# Designing a minibinder against a riboflavin kinase

This site on riboflavin kinase from Rhodobacterales mixes oily surfaces with charged side chains and exposed loop backbone. The chemical problem is to cover the nonpolar parts while giving a partner to each polar group that loses its water. We start from a helical minibinder of 89 residues.

Target sequence: MTVAQSLFWIHGPVISGEQRGRELGFPTANMSIDGLHPPAFGVYAVLVDVLEGPHKGSYHGAASIGVRPMFGENKANLETYLFDFKGDLYGAPLSVGLVEHLRGEEKFDSLEALITQMDADCTRARAILEAL

Starting binder: SVEDLEAGLNFLIKNMEYLPPDVVDEGAYRVLREKIHNEEIDRLVEIFKKFSKEEYDKLFEIVHNVYFAFSEEDKKLLKKFIKRVEESI

Predicted structure:
Amino acid sequence: MTVAQSLFWIHGPVISGEQRGRELGFPTANMSIDGLHPPAFGVYAVLVDVLEGPHKGSYHGAASIGVRPMFGENKANLETYLFDFKGDLYGAPLSVGLVEHLRGEEKFDSLEALITQMDADCTRARAILEAL
Amino acid sequence: SVEDLEAGLNFLIKNMEYLPPDVVDEGAYRVLREKIHNEEIDRLVEIFKKFSKEEYDKLFEIVHNVYFAFSEEDKKLLKKFIKRVEESI
């Protein structure tokens, strides 16, 4: 059994605004997981498969699972950041494999503490994923 | 202009829960990147000082959502900016 075969995979479309086709080159992807049986909230090291489109392929990344207000409602959301990626994922189906839970949701006393932890998360995610 | 960027940030903070996540994230990234590159820290500090506790908490979401989009060079500027803001509050 390969590592990829043992992972929990979340498949779905990227959430996009009403003005589709505009330059949406931001390197994160938001996917609604409301109504699923989500894994524990928090930060994960992830494998990302872009299944169609000009950026089709496999990538390393980090992702957050938590609640995000959108469209006037609180919804469970998966936000995935693709390492070393630039491009528009609009219209592409993604499959996100949860490799390792790095931490749960944490409250931070300051924005400085938040970004310090995010840098550590990214460093740890990259190390885990490179060791696969 | 600075006034346009300040209005943009205020609009995003007040409306982010009603907008698509990609719109919020890209908009916030553009505003923050412009501000940190123009070194208009005092003006950003004044904006943040006017935030309610609730609006300030939304900055955590914004920073969380856009931080990784910044280059390593721009992250250094953003960290300097954040430190200055938090020392002023």
């Amino acid at each position: 059994m390969t590592v990829a075969q043992s992972l929990f995979w979340i498949h779905g479309p990227v959430i996009s605004g009403e003005q589709r086709g505009r330059e949406l080159g931001f390197p994160t992807a938001n996917m609604s997981i409301d109504g699923l049986h989500p894994p524990a909230f928090g930060v994960y090291a992830v494998l990302v498969d872009v299944l169609e489109g000009p950026h089709k392929g496999s990538y390393h990344g980090a992702a957050s699972i938590g609640v995000r207000p959108m469209f006037g409602e609180n919804k469970a959301n998966l936000e995935t950041y693709l390492f070393d990626f630039k491009g528009d994922l609009y219209g592409a189906p993604l499959s996100v494999g949860l490799v390792e839970h790095l931490r749960g949701e944490e409250k931070f006393d300051s924005l400085e503490a938040l970004i310090t932890q995010m840098d550590a998360d990214c460093t740890r995610a990259r190390a885990i994923l490179e060791a696969l | 202009s600075v006034e346009d960027l300040e209005a943009g940030l205020n609009f995003l903070i007040k409306n982010m829960e009603y907008l698509p996540p990609d719109v919020v994230d890209e908009g916030a990234y553009r505003v923050l990147r412009e501000k940190i590159h123009n070194e208009e820290i005092d003006r950003l500090v004044e904006i943040f000082k006017k935030f309610s506790k609730e609006e300030y908490d939304k900055l955590f979401e914004i920073v969380h959502n856009v931080y990784f989009a910044f280059s390593e060079e721009d992250k250094k500027l953003l960290k300097k900016f954040i430190k200055r803001v938090e020392e002023s509050i």

All structures and effects on binding described here are computed, and none is measured. Each candidate is built on the best design so far and compared with it. Changes are always in the binder, and target residues are identified as such.

## Candidate 1

Q: What does Val24Met/Asn65Glu do?

A: It is expected to hurt badly and is dropped. Glu65, in helix 4, gains a salt bridge to target Arg20 and a backbone hydrogen bond to target Thr28, while Met24 finds no steady partner. However, the binder shifts, and its loop residue Glu17 loses backbone hydrogen bonds to target Phe71 and Gly72. A new salt bridge may not repay such a rearrangement.

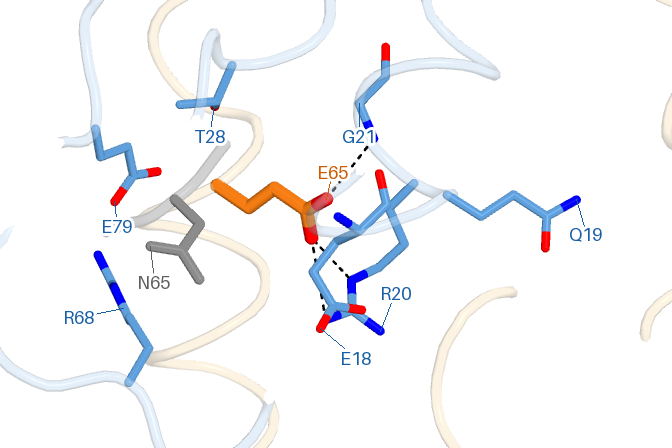
Asn65Glu near target Arg20, Thr28 and Arg68, with the old side chain gray, the new one orange and target residues blue. Here and below, any dashes link polar atoms that lie close in one sampled model; the text goes by what most predictions agree on, which may be fewer bonds.

## Candidate 2

Q: How does Phe60Ile/Ala69Ser fare?

A: The modelled interface improves, and this becomes the best design so far. In helix 4, Ile60 keeps phenylalanine's contacts with target Phe108, Ser110 and Leu111 and adds target Asp109 and Leu114. Ser69 stays against target Phe26 but leaves target Pro27. A compact, branched side chain may suit the loop-helix junction at position 60, though either change could be responsible.

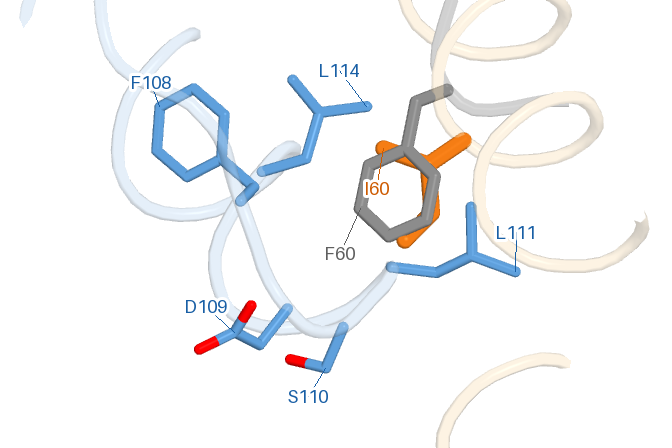
Phe60Ile beside target Phe108, Leu111 and Leu114.

## Candidate 3

Q: What follows from His64Met/Phe68Trp?

A: The prediction is about level, so neither change is kept. Met64 touches target Leu114 and Met118, as histidine does. Trp68 retains target Tyr81, Met118 and Cys122, reaches the target's strand residues Val43, Ala62 and Ala63, and hydrogen-bonds to the target Met118 backbone. The contacts do not explain why this broader reach brings no gain.

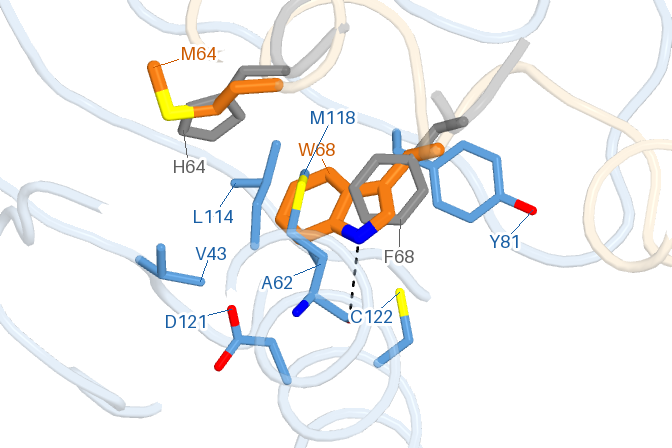
Phe68Trp and His64Met among target Val43, Tyr81, Leu114 and Met118.

## Candidate 4

Q: What about Asp22Met/Glu26Tyr, in helix 2?

A: The modelled interface deteriorates, and the pair is discarded. Met22 rests on target Asn30 but cannot reproduce aspartate's hydrogen bond to the target Gly17 backbone. Tyr26 bonds to the target Arg20 backbone, yet binder Glu17 loses its backbone pairing. The lost polar bonds may outweigh the new one.

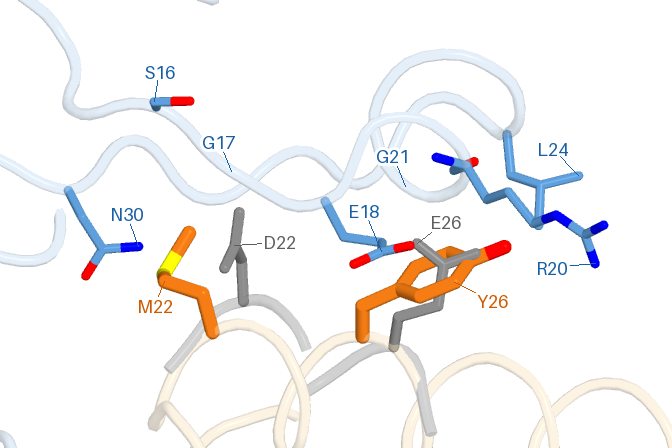
Asp22Met and Glu26Tyr near target Gly17, Arg20 and Asn30.

## Candidate 5

Q: How does the binder respond to Asn65Arg/Tyr67Arg?

A: The pair is expected to hurt severely and is dropped. No reliable bound arrangement emerges. In the best design so far, Asn65 touches target Arg68, where another arginine could be repelled. Tyr67 lies on target Ile115 and Met118 and hydrogen-bonds to target Asp119, a dual role that arginine may fill poorly.

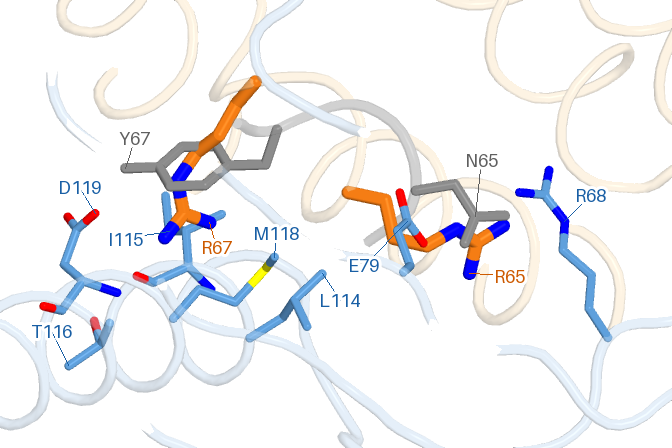
Tyr67Arg and Asn65Arg laid onto the earlier design's pose, near target Arg68, Ile115 and Asp119.

## Candidate 6

Q: What is the effect of Tyr56Leu/His64Phe, in helix 4?

A: The modelled interface deteriorates sharply, so neither stays. Phe64 keeps histidine's neighbours, target Leu114 and Met118, but Leu56 loses tyrosine's contact with target Leu111. The Glu17 backbone bonds also disappear. Leucine may be too short, or phenylalanine too bulky.

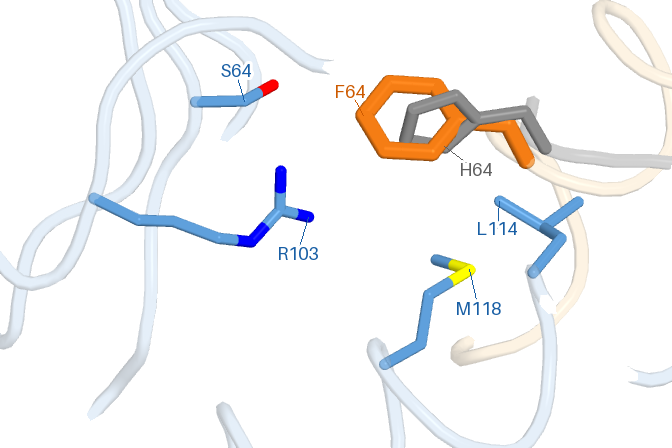
His64Phe beside target Leu114 and Met118.

## Candidate 7

Q: Where does Pro21Ile/His64Ile lead?

A: It is expected to hurt greatly and is set aside. The binder can no longer be placed with confidence. Pro21, in helix 2, normally nestles against target Arg68 and Met70, and His64 against the target helix. Isoleucine branches close to the backbone, which might fit poorly in either place.

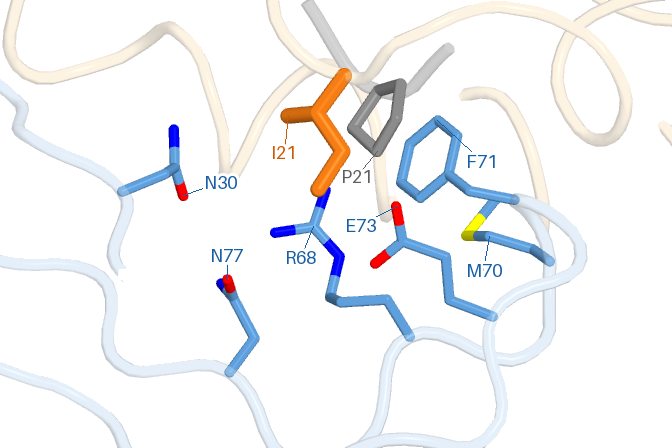
Pro21Ile near target Arg68, Met70 and Phe71.

## Candidate 8

Q: What happens with Pro21Glu/Arg30Gln?

A: Predicted binding is essentially unchanged, and the pair is not adopted. Glu21 forms a salt bridge with target Arg68 but approaches the like-charged target Glu73, while Gln30 has no lasting contact. The Glu17 backbone bonds vanish as binder Met16 and Val24 meet target Phe71. Gains and losses may cancel, so losing that pairing need not be decisive.

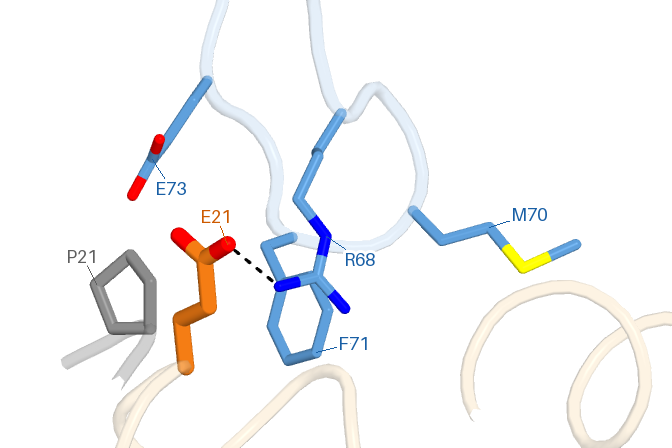
Pro21Glu with target Arg68, Phe71 and Glu73.

## Candidate 9

Q: How does Val23Gly/Tyr67Trp compare?

A: The modelled interface deteriorates drastically, and both changes are dropped. The binder's placement becomes uncertain. Val23 only grazes the target, but glycine could loosen helix 2. Trp67 remains aromatic yet lacks the hydroxyl with which tyrosine can bond to target Asp119.

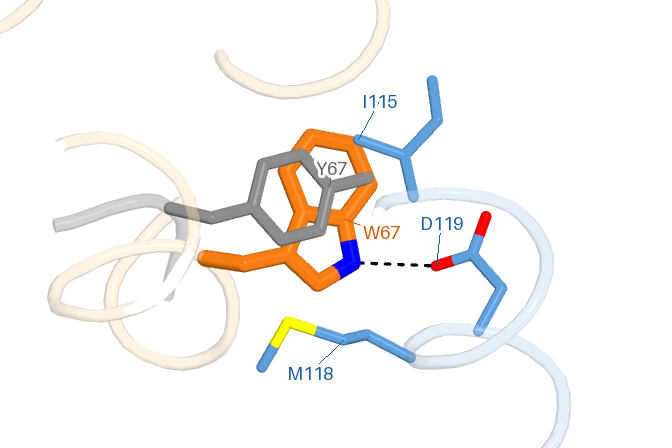
Tyr67Trp by target Ile115, Met118 and Asp119.

## Candidate 10

Q: What comes of Tyr56Phe/Leu59Glu?

A: It is expected to hurt heavily and is discarded. No dependable complex is predicted. Both original residues cover target Leu111. Phenylalanine preserves the ring, so a charged glutamate against this oily surface is the likelier, though untested, culprit.

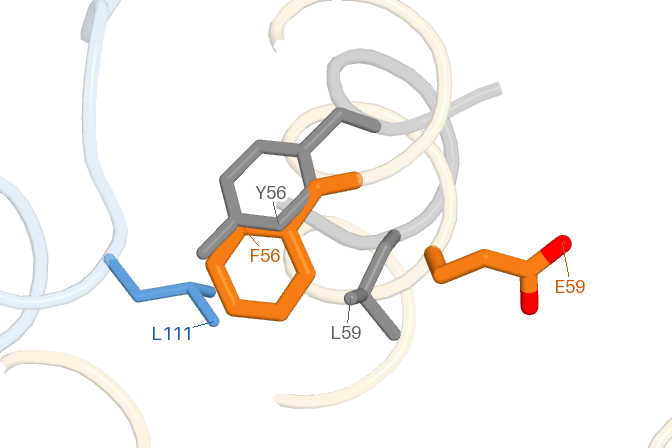
Leu59Glu and Tyr56Phe laid onto the earlier design's pose beside target Leu111.

## Candidate 11

Q: What does Tyr67His/Phe68Glu bring?

A: The modelled interface deteriorates severely, so the pair goes no further. There is no trustworthy pose to inspect. Histidine offers less reach than Tyr67, and glutamate would put a charge where Phe68 meets target Tyr81, Met118 and Cys122, probably a costly place to bury one.

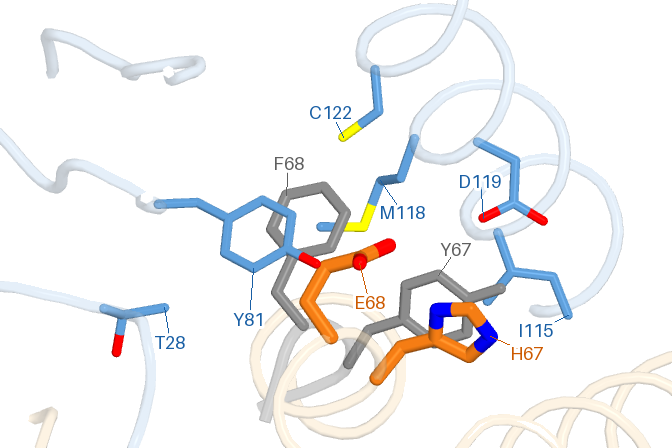
Phe68Glu and Tyr67His laid onto the earlier design's pose, near target Tyr81, Met118 and Asp119.

## Candidate 12

Q: How does Pro21Met/Phe68Trp turn out?

A: It is expected to help and becomes the best design so far. Met21 gives up proline's backbone bond to target Arg68 and contact with target Met70, but still touches that arginine and reaches target Ile15, Asn30 and Asn77. Trp68 keeps phenylalanine's partners and adds target Ala62, Ala63, Ser64 and Glu79. Binder Ser69 now hydrogen-bonds to target Thr28. Fuller packing is a plausible cause, but tryptophan brings no net gain in candidate 3, so it cannot take sole credit.

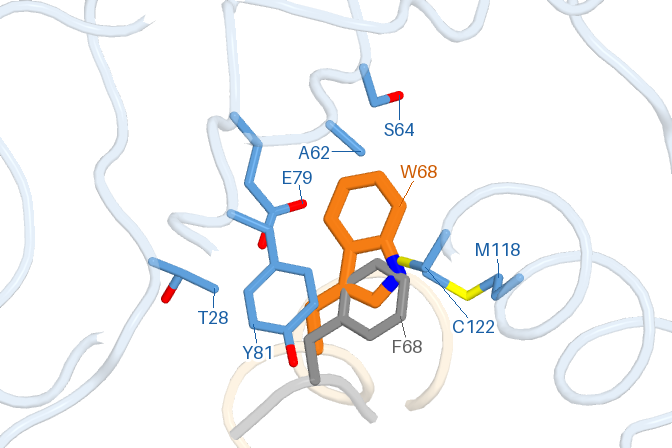
Phe68Trp among target Ala62, Ser64, Tyr81 and Met118.

## Candidate 13

Q: What results from Leu19Met/Trp68Asn?

A: This is expected to hurt and is not kept. Loop residue 19 hardly reaches the target in either form. Asn68 retains only target Tyr81 from tryptophan's many neighbours, suggesting that a small polar side chain leaves this pocket underfilled.

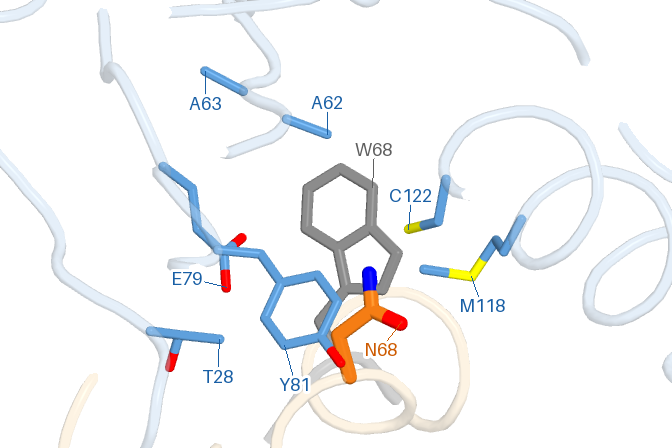
Trp68Asn near target Ala62, Tyr81 and Met118.

## Candidate 14

Q: What is predicted for Phe11Tyr/Pro20Glu?

A: Little difference is expected, and the best design so far stands. Position 11, in helix 1, stays clear of the interface, and Glu20 leans on target Phe71 as proline does. This loop position appears tolerant.

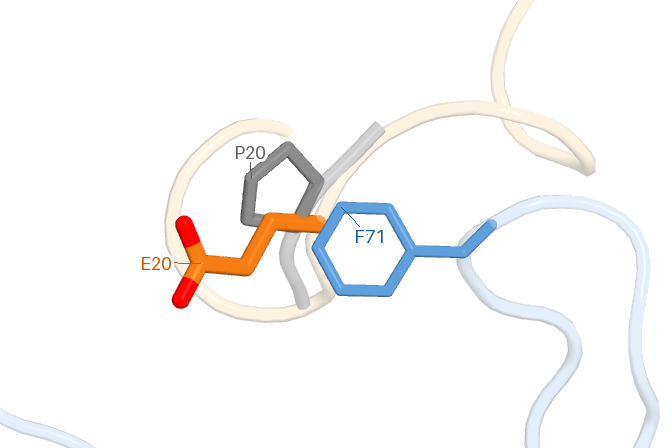
Pro20Glu beside target Phe71.

## Candidate 15

Q: How does Tyr67Arg/Ile82Asn perform?

A: The modelled interface deteriorates greatly, and the pair is dropped. No convincing placement is found. Arginine again removes the tyrosine ring, while asparagine replaces a nonpolar helix 5 residue that touches target Leu111, Glu112 and Ile115. Both changes probably weaken the cover over the target helix.

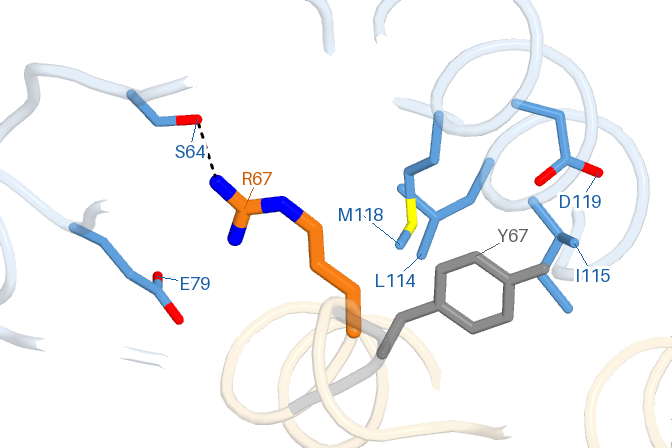
Tyr67Arg near target Ile115, Met118 and Asp119.

## Candidate 16

Q: What does Ala28Met/Trp68Asn do?

A: It is expected to hurt badly and is discarded. Position 28 has no steady target contact before or after. Asn68 holds none of tryptophan's partners, the binder moves, and the Glu17 backbone bonds break. This suggests that the large ring helps anchor the binder.

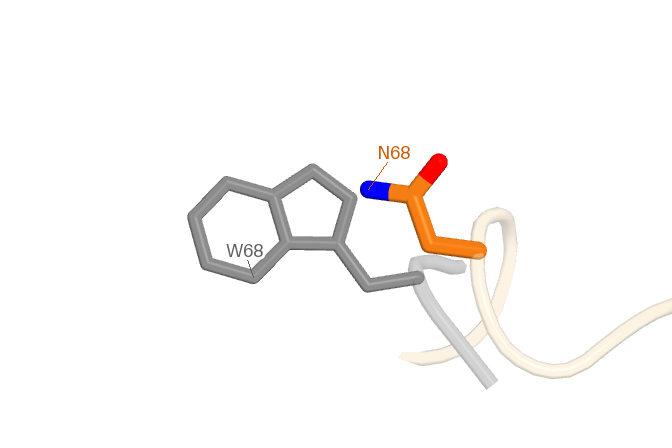
Trp68Asn, with the old binder laid onto the new pose and no target residue close enough to be drawn.

## Candidate 17

Q: And Trp68Asn/Phe81Leu?

A: The modelled interface deteriorates sharply, so neither change stays. Binder position 81, in helix 5, lies off the interface in both forms. Again Asn68 disengages and the pose shifts. The repetition points to the lost tryptophan, although the accompanying changes may affect the size of the penalty.

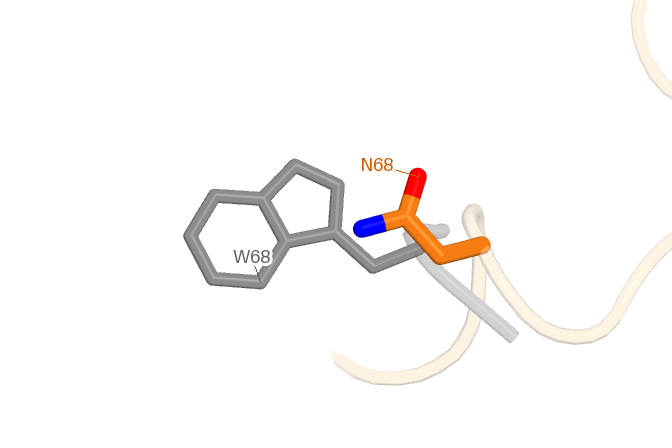
Trp68Asn, shown with the old binder laid onto the new pose, where no target residue is near enough to draw.

## Candidate 18

Q: What follows from Asp25Trp/Trp68Leu?

A: It is expected to hurt greatly and is dropped. Trp25 forfeits aspartate's salt bridge with target Arg68 and finds no steady partner. Leu68 keeps only target Tyr81 and Met118, and the Glu17 backbone bonds are lost. Being nonpolar may not suffice at position 68, though the missing salt bridge could matter as much.

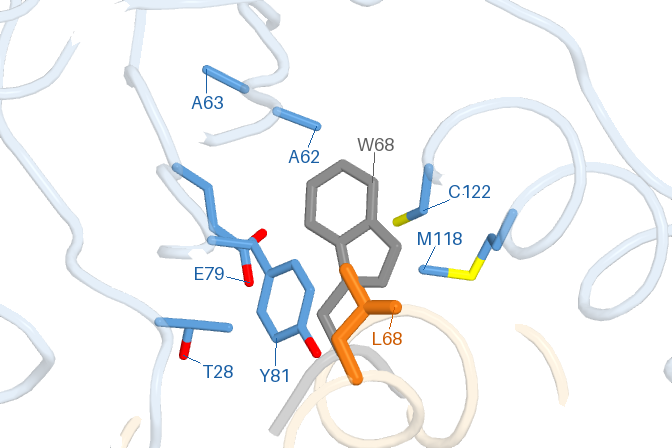
Trp68Leu near target Ala62, Tyr81 and Met118.

## What this target wants

The best design overall is candidate 12, which carries Pro21Met/Phe60Ile/Phe68Trp/Ala69Ser. Its interface is predicted with confidence, and it is expected to bind far better than the start.

Final binder: SVEDLEAGLNFLIKNMEYLPMDVVDEGAYRVLREKIHNEEIDRLVEIFKKFSKEEYDKLIEIVHNVYWSFSEEDKKLLKKFIKRVEESI

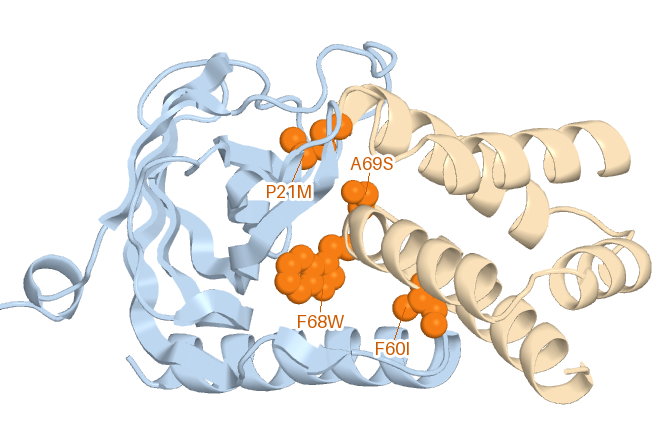
The final complex, with the target pale blue, the binder pale orange and side chains that differ from the start as orange spheres.

The predictions favor an interface carried by binder helix 4, though every change is tested in a pair. Position 68 suits a large aromatic ring between the target's strands and Met118. Position 67 suits tyrosine, which combines packing with a hydrogen bond to target Asp119. Binder Tyr56, Leu59, Ile60, Val63 and Ile82 give nonpolar cover around target Leu111, with His64 on target Leu114 and Met118.

Elsewhere, the favored design has a flexible methionine at 21, an acidic Asp25 facing target Arg68, Ser69 bonding to target Thr28, and the Glu17 backbone paired with target Phe71 and Gly72. The predictions disfavor candidates that replace Tyr67, put a smaller or charged residue at 68, add charge at 65, or make positions 59 or 82 polar.